The target is an AraC effector-binding domain-containing protein from Methylosinus, possibly just one domain of the full protein. Its binding site spans helices, strands and loops, mixing aromatic and aliphatic side chains with several acidic ones.

Target sequence: MNVEIIEQAAIRAHALAHEGAVATIPETWARLWRWHERAGLAGSPLCPIGVSYDDPEAECGFRYYAGLFFPAGFEGAGDLRILDIPGGRYASYRHVGPYSDIAGAFQNLYGEWLPSSGHEPDDRPALEIYRNTPCDTPAERLVTDLLVPVREG

Starting minibinder, 77 residues: RRRRVRKIFKEFLKEYLGIDIDDDDDDITWEDIRKALGTNPNVLKDFRRWLKRNGYSKQERRFGIMFLLFMLRPRPQ

Modelled complex:
Amino acid sequence: MNVEIIEQAAIRAHALAHEGAVATIPETWARLWRWHERAGLAGSPLCPIGVSYDDPEAECGFRYYAGLFFPAGFEGAGDLRILDIPGGRYASYRHVGPYSDIAGAFQNLYGEWLPSSGHEPDDRPALEIYRNTPCDTPAERLVTDLLVPVREG
Amino acid sequence: RRRRVRKIFKEFLKEYLGIDIDDDDDDITWEDIRKALGTNPNVLKDFRRWLKRNGYSKQERRFGIMFLLFMLRPRPQ
């Protein structure tokens, strides 16, 4: 597994907070895409971002946000929350291929690579940055960057 | 280590569900576990409590919790 330590710029995302168990996260994404359609932003460049927090105080023990980052900027949020994701040091793995393999990649990052790497995890969220989507990209060429926050050292 | 976090989770599954993934029961997969646990709103809280009870460090618990969170993720849309 090829993991790079990078400095990632802060990201301002416009997001929906997920409520419920992990299995229903796709419903939150579906709600986000319906919002996007209604907002009339078709054709504006966007980058979907999944944002995951370990949160002992949350009802289900985690927090998740389905978000959109607009590289050209976006001035309205409507019913979406503005989520300011801190920049800094991340362990970054570029996943090329079908989305079905992403969970396995994160399992390897948290279960295998990070524990043996000497890097310490940070309280910032883990990120799934979708560099392209199935709209115009076949599954074998999908690019998703998986970012795990690590402490400065 | 990579084996350590997977081993920790397998021990949790034995206690939590009575499931032994390492044995000769080759019909139970990680996907079956994902589907069974992913709808449980308490599984991450229960695992966190179990990890504390078994004396794992804060760092080990964070790796374990995030491992489980991403193991439970459904297929993307």

None of these binders has been made or tested, so all structures and outcomes are computed. Every swap is made in the binder, and each design is compared with the template, the best design up to that point.

What happens if threonine 39 goes to tyrosine and phenylalanine 63 to methionine? Predicted affinity is higher, and this design becomes the template. The small loop threonine only grazed the target, whereas Tyr39 rests on target Ala23 and Thr24. Met63, in the binder's fourth helix, keeps target Leu114 and Pro115 but gives up Pro121. The added loop packing may help, though the two swaps cannot be separated.

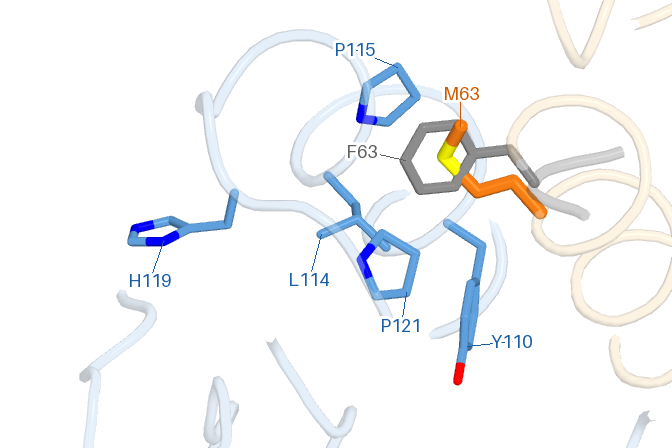
Phenylalanine 63 to methionine near target Leu114, Pro115 and Pro121, with the old side chain gray, the new one orange and target residues blue. Each close-up shows one of several predicted models, with close polar atoms joined by dashes; the text follows the consensus of the predictions, so the two can differ.

How about lysine 45 to arginine with phenylalanine 70 to methionine? The design scores below the template. Position 45, in the third helix, still meets target Glu59 and Cys60, and position 70 still meets target Phe106 and Tyr110. Unchanged partners explain little, although a ring may suit those aromatic neighbors better than a flexible chain.

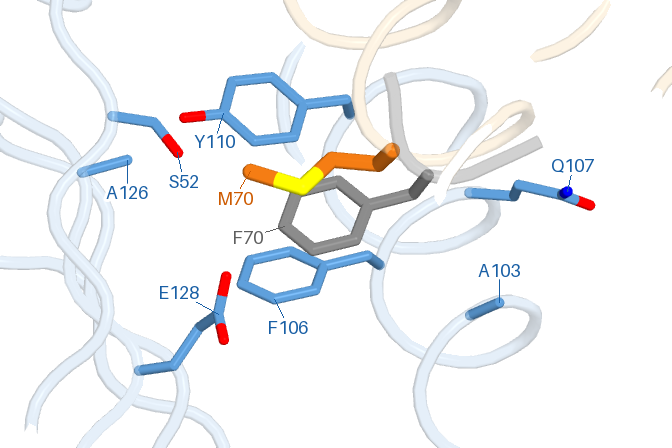
Phenylalanine 70 to methionine beside target Phe106 and Tyr110.

Does lysine 45 to asparagine, on its own, make a difference? It is predicted to be neutral, and the template stays. The shorter side chain keeps target Cys60 and lets go of Glu59, suggesting that neither lysine's reach nor its charge is essential here.

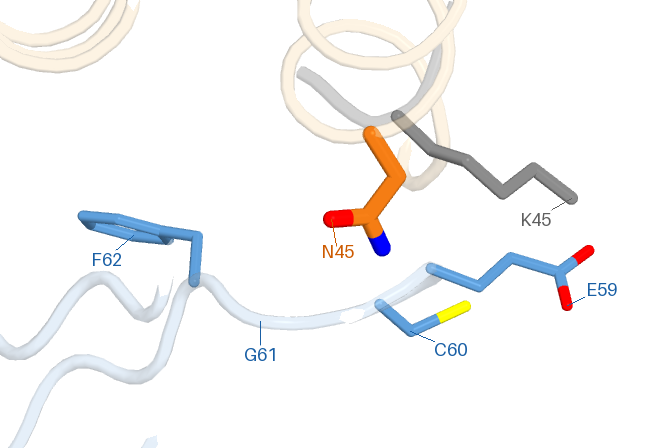
Lysine 45 to asparagine near target Glu59 and Cys60.

What does leucine 69 to phenylalanine do? The calculation favors it, making this the new template. Leucine, in the fourth helix, touched target Val22 and Phe62. The ring keeps both and adds Ile25 and Tyr64, so it probably fills this hydrophobic pocket more completely.

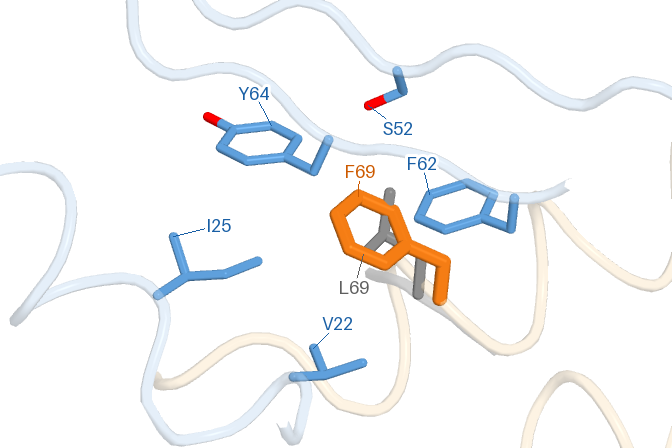
Leucine 69 to phenylalanine among target Val22, Ile25, Phe62 and Tyr64.

What follows from glycine 38 to lysine? Predicted affinity is much lower. The loop glycine made backbone hydrogen bonds to target Val22 and Ala23. Lysine leans on Ala23 and retains only that bond, while neighboring binder Tyr39 loses target Thr24. This close backbone approach seems to need glycine's small size or conformational freedom.

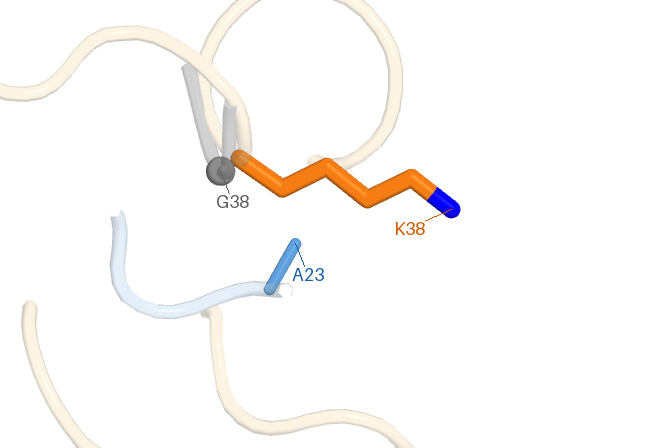
Glycine 38 to lysine beside target Ala23.

How does a design fare with tyrosine 39 to phenylalanine, proline 41 to glutamine, arginine 48 to leucine and proline 74 to isoleucine? It is expected to be a weaker binder. The first two swaps preserve their contacts. Leu48 touches target Pro56 but cannot replace arginine's salt bridge to Asp54 or its hydrogen bonds to the target backbone. Ile74 abandons target Ala23 and Pro26. Either loss could contribute.

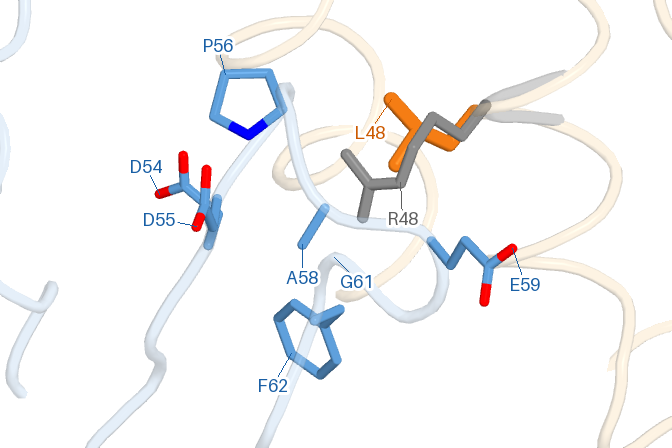
Arginine 48 to leucine near target Asp54, Pro56, Ala58 and Glu59.

And arginine 2 to isoleucine with proline 74 to tryptophan? Predicted affinity is about the same, so neither is kept. Ile2 loses a hydrogen bond to the backbone of target Pro115, and Trp74 trades target Ala23 and Pro26 for Tyr99. These loop positions may be tolerant, or gains and losses may cancel.

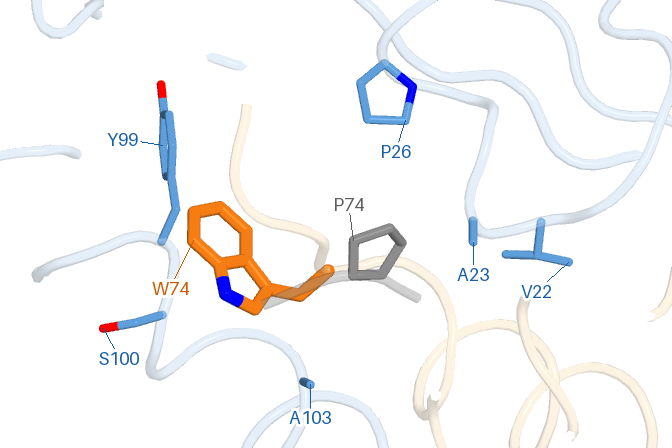
Proline 74 to tryptophan near target Ala23, Pro26 and Tyr99.

What comes of glutamine 59 to valine and phenylalanine 70 to proline? Together they are predicted to be deleterious. Val59 keeps target Pro121 but loses Glu120, while Pro70 exchanges target Tyr110 for Ala103. Proline lacks both the ring's reach and a backbone hydrogen-bond donor, so it may weaken the packing and disturb the fourth helix.

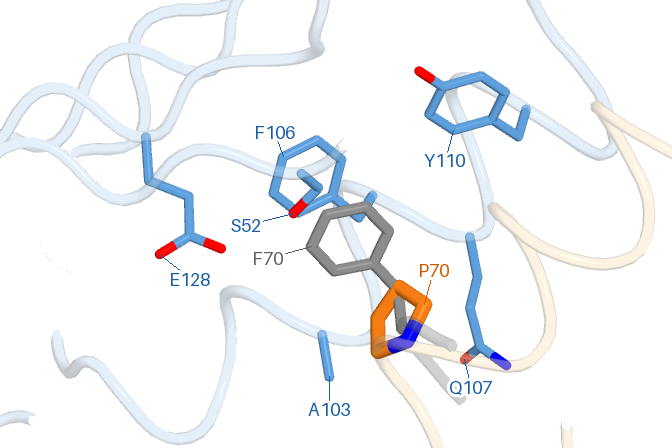
Phenylalanine 70 to proline near target Ala103, Phe106 and Tyr110.

Where do arginine 2 to methionine and methionine 63 to glutamine lead? They lead to lower predicted affinity. Met2 has no lasting hold on the target, and Gln63 keeps target Leu114 but loses Tyr110. Since Arg2 was replaced earlier without a net cost, the polar amide on a hydrophobic patch is the likelier cause.

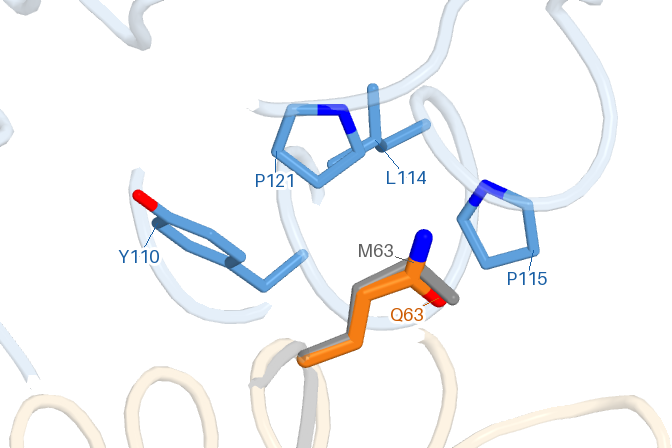
Methionine 63 to glutamine near target Tyr110 and Leu114.

What is the effect of arginine 4 to serine, arginine 62 to lysine, arginine 73 to tyrosine and proline 74 to aspartate? The design scores level with the template and is set aside. Salt bridges to target Glu112 and Glu128 disappear, though Lys62 keeps the one to Asp123, and Asp74 hardly reaches the target. Tyr73 stays against target Ile25 and Tyr64 and adds a hydrogen bond to Trp29, perhaps offsetting the losses.

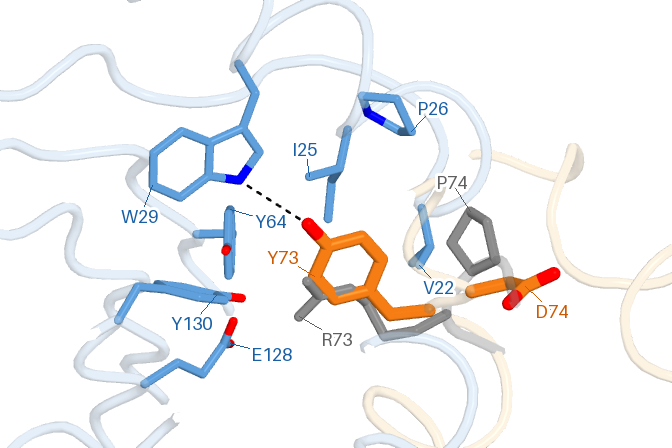
Arginine 73 to tyrosine and proline 74 to aspartate near target Ile25, Pro26, Trp29, Tyr64 and Glu128.

What about tyrosine 39 to phenylalanine, lysine 45 to leucine, phenylalanine 69 to isoleucine and phenylalanine 70 to tyrosine? The calculation disfavors the set. Tyr70 adds a hydrogen bond to target Ser52, but Ile69 loses target Val22, Ile25 and Tyr64, and Leu45 loses Cys60. Phe39 comes away from the target, and binder Gly38 loses both backbone bonds. The emptier pocket and detached loop plausibly outweigh the new bond.

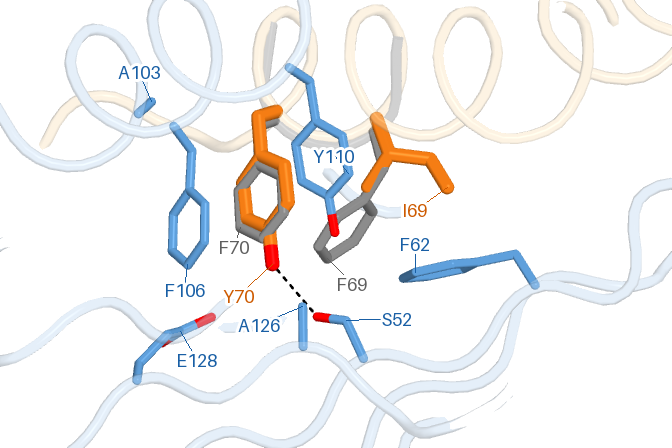
Phenylalanine 70 to tyrosine and phenylalanine 69 to isoleucine near target Ser52, Phe62, Phe106 and Tyr110.

What results from arginine 4 to serine, valine 5 to phenylalanine, methionine 71 to valine and arginine 75 to proline? This design is expected to be a stronger binder and becomes the template. Phe5, in the first helix, still covers target Gly111, adding a backbone hydrogen bond to it and contact with Pro115. Ser4 replaces a salt bridge to target Glu112 with a hydrogen bond. Val71 stays on target Gln107, while Pro75 gives up arginine's bond to it. The ring is an appealing explanation, but its contribution is not isolated.

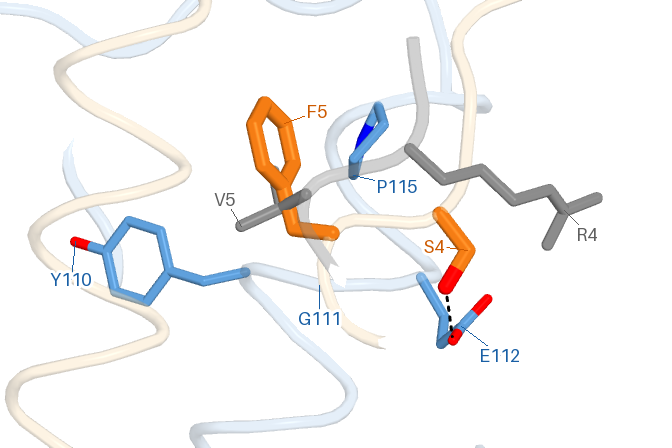
Valine 5 to phenylalanine and arginine 4 to serine beside target Gly111, Glu112 and Pro115.

How do arginine 62 to lysine and phenylalanine 67 to tyrosine compare? They score below the template. Lys62 keeps the salt bridge to target Asp123 but loses packing on Asp54 and Pro121. Tyr67 meets target Gln107 and Gly111 as before, yet binder Arg6 loses its bonds to target Asn108 and Glu112. The added hydroxyl may unsettle this corner.

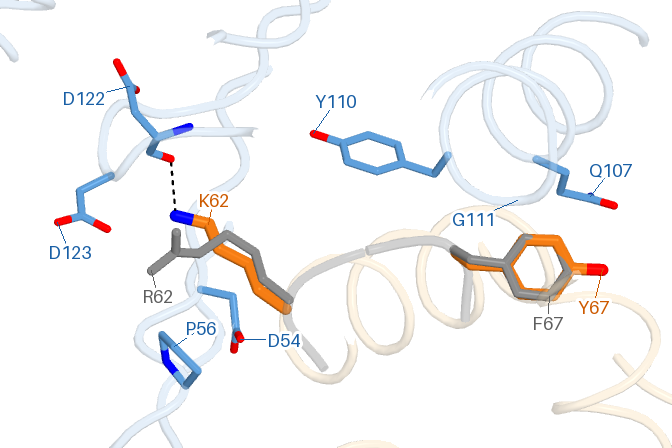
Arginine 62 to lysine and phenylalanine 67 to tyrosine near target Asp54, Gln107, Gly111 and Asp123.

What if arginine 62 to lysine is paired with threonine 29 to serine instead? The pair is predicted to be neutral and is not carried forward. Position 29 lies off the interface either way, while Lys62 bridges to both target Asp54 and Asp123. Either positive side chain apparently serves, which points toward Tyr67 as the previous design's liability.

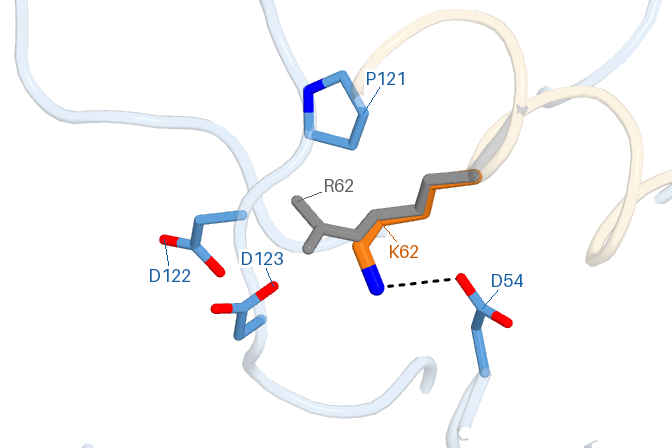
Arginine 62 to lysine near target Asp54, Pro121, Asp122 and Asp123.

What do arginine 6 to leucine, tyrosine 39 to asparagine, glutamine 59 to arginine and methionine 63 to tyrosine achieve? The calculation strongly disfavors them. Arg59 gains a salt bridge to target Glu120, and both it and Tyr63 hydrogen-bond to the backbone of target His119. However, Leu6 forfeits target Asn108 and Glu112, Asn39 barely reaches the target, and binder Gly38 loses its bond to target Ala23. New contacts in one region seem unable to repay losses in two others.

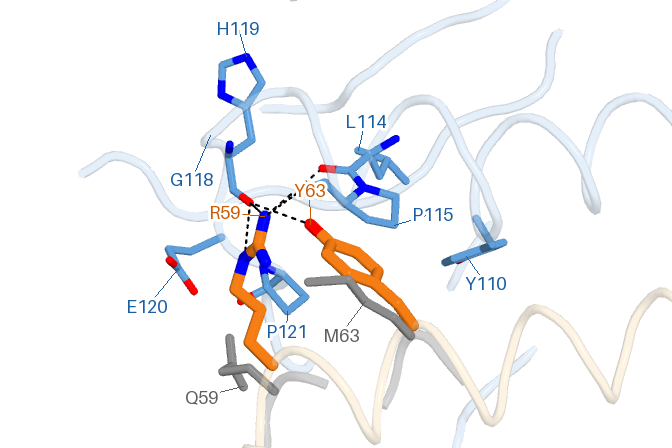
Methionine 63 to tyrosine and glutamine 59 to arginine near target Leu114, Pro115, His119, Glu120 and Pro121.

How does the interface take leucine 44 to glutamate, lysine 45 to methionine, methionine 66 to tyrosine and proline 74 to phenylalanine? Predicted affinity is far lower. Glu44 puts a negative charge near target Asp54, where leucine simply lay against Phe62. Tyr66 touches more of the target and bonds to the backbone of Ser52 and Asp54. Met45 loses a hydrogen bond to target Glu59, and Phe74 shifts to target Tyr99 and Ile102. Charge repulsion is a likely cost, and the tyrosine may also be crowded.

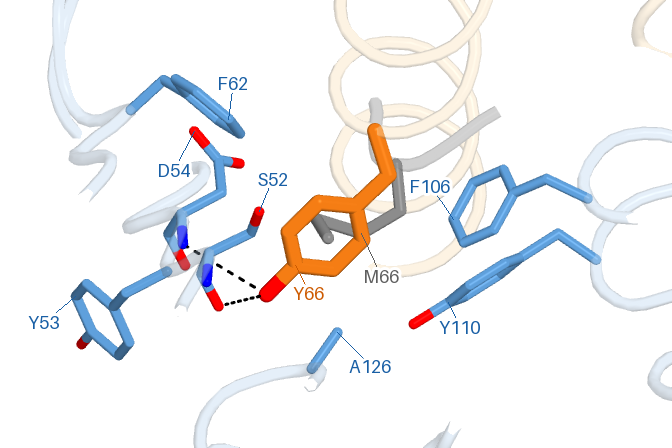
Methionine 66 to tyrosine among target Ser52, Asp54, Phe62, Phe106 and Tyr110.

Does glycine 18 to aspartate change anything? Predicted affinity is essentially unchanged, and the template stands. Neither residue in this loop holds on to the target, which probably explains the indifference.

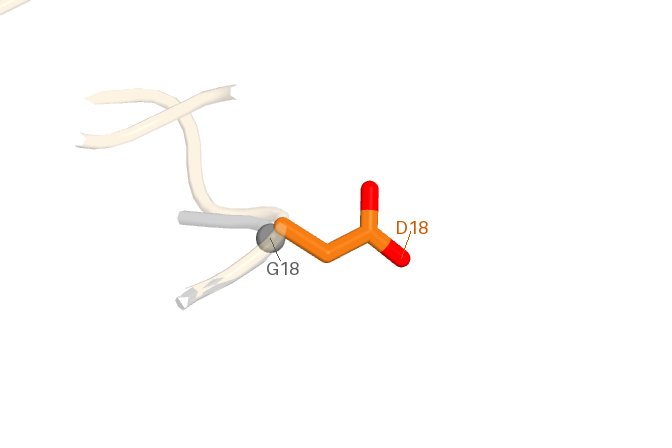
Glycine 18 to aspartate, with no target residue near enough to draw.

What happens with serine 4 to alanine, glutamine 59 to alanine, phenylalanine 69 to glutamate and valine 71 to isoleucine? The design is expected to be a much weaker binder. The alanines drop hydrogen bonds to target Glu112 and Pro121, while Ile71 keeps target Gln107. Glu69 loses target Ile25, Ser52 and Tyr64 and places a charge against hydrophobic Val22 and Phe62, probably the largest penalty. Binder Arg6 also loses its bonds.

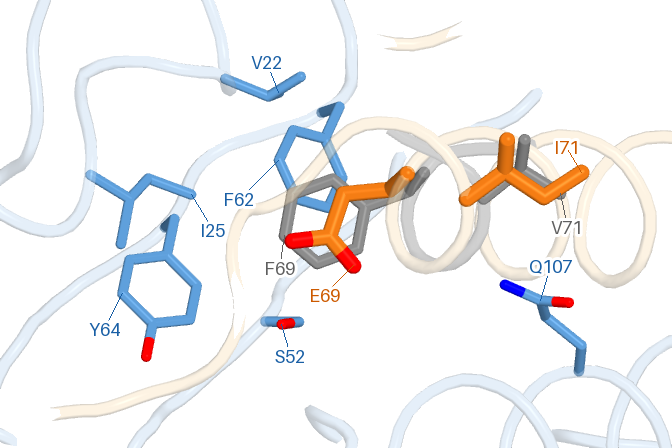
Phenylalanine 69 to glutamate and valine 71 to isoleucine near target Val22, Ile25, Phe62, Tyr64 and Gln107.

The best design overall carries Ser4, Phe5, Tyr39, Met63, Phe69, Val71 and Pro75. Its predicted affinity is far higher than that of the starting binder, and its interface is modelled with confidence.

Final sequence: RRRSFRKIFKEFLKEYLGIDIDDDDDDITWEDIRKALGYNPNVLKDFRRWLKRNGYSKQERRMGIMFLFFVLRPPPQ

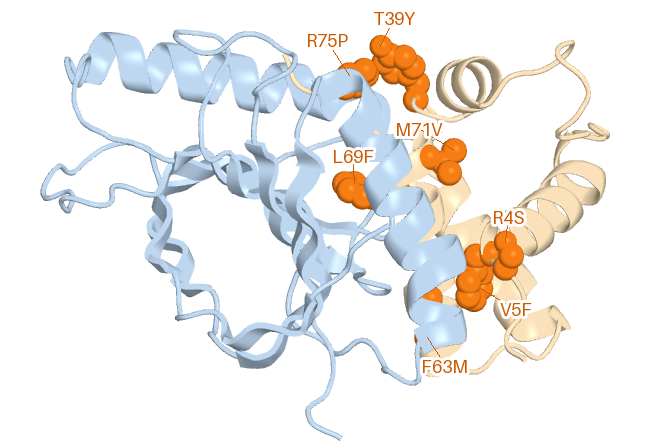
The final complex, with the target pale blue, the binder pale orange and side chains that differ from the start shown as orange spheres.

The predictions favor a hydrophobic face on the binder's fourth helix: Phe69 in the pocket of target Val22, Ile25, Phe62 and Tyr64, Phe70 against target Phe106 and Tyr110, and Met63, Met66 and Phe67 alongside. Phe69 has the clearest support, since its swap was made alone. Around this face, they favor binder Gly38 and Tyr39 against target Val22 to Thr24, and Phe5 over target Gly111 and Pro115.

The target's acidic residues appear to suit positive partners: binder Arg6 for Glu112, Arg48 for Asp54, and arginine or lysine at 62 for Asp123. Binder positions 18, 29 and 45 look more forgiving. The calculation argues against lysine at 38 and, less directly, against acids at 44 or 69, proline at 70, and glutamine at 63. Extra contacts alone do not guarantee higher predicted affinity, especially when existing anchors are lost.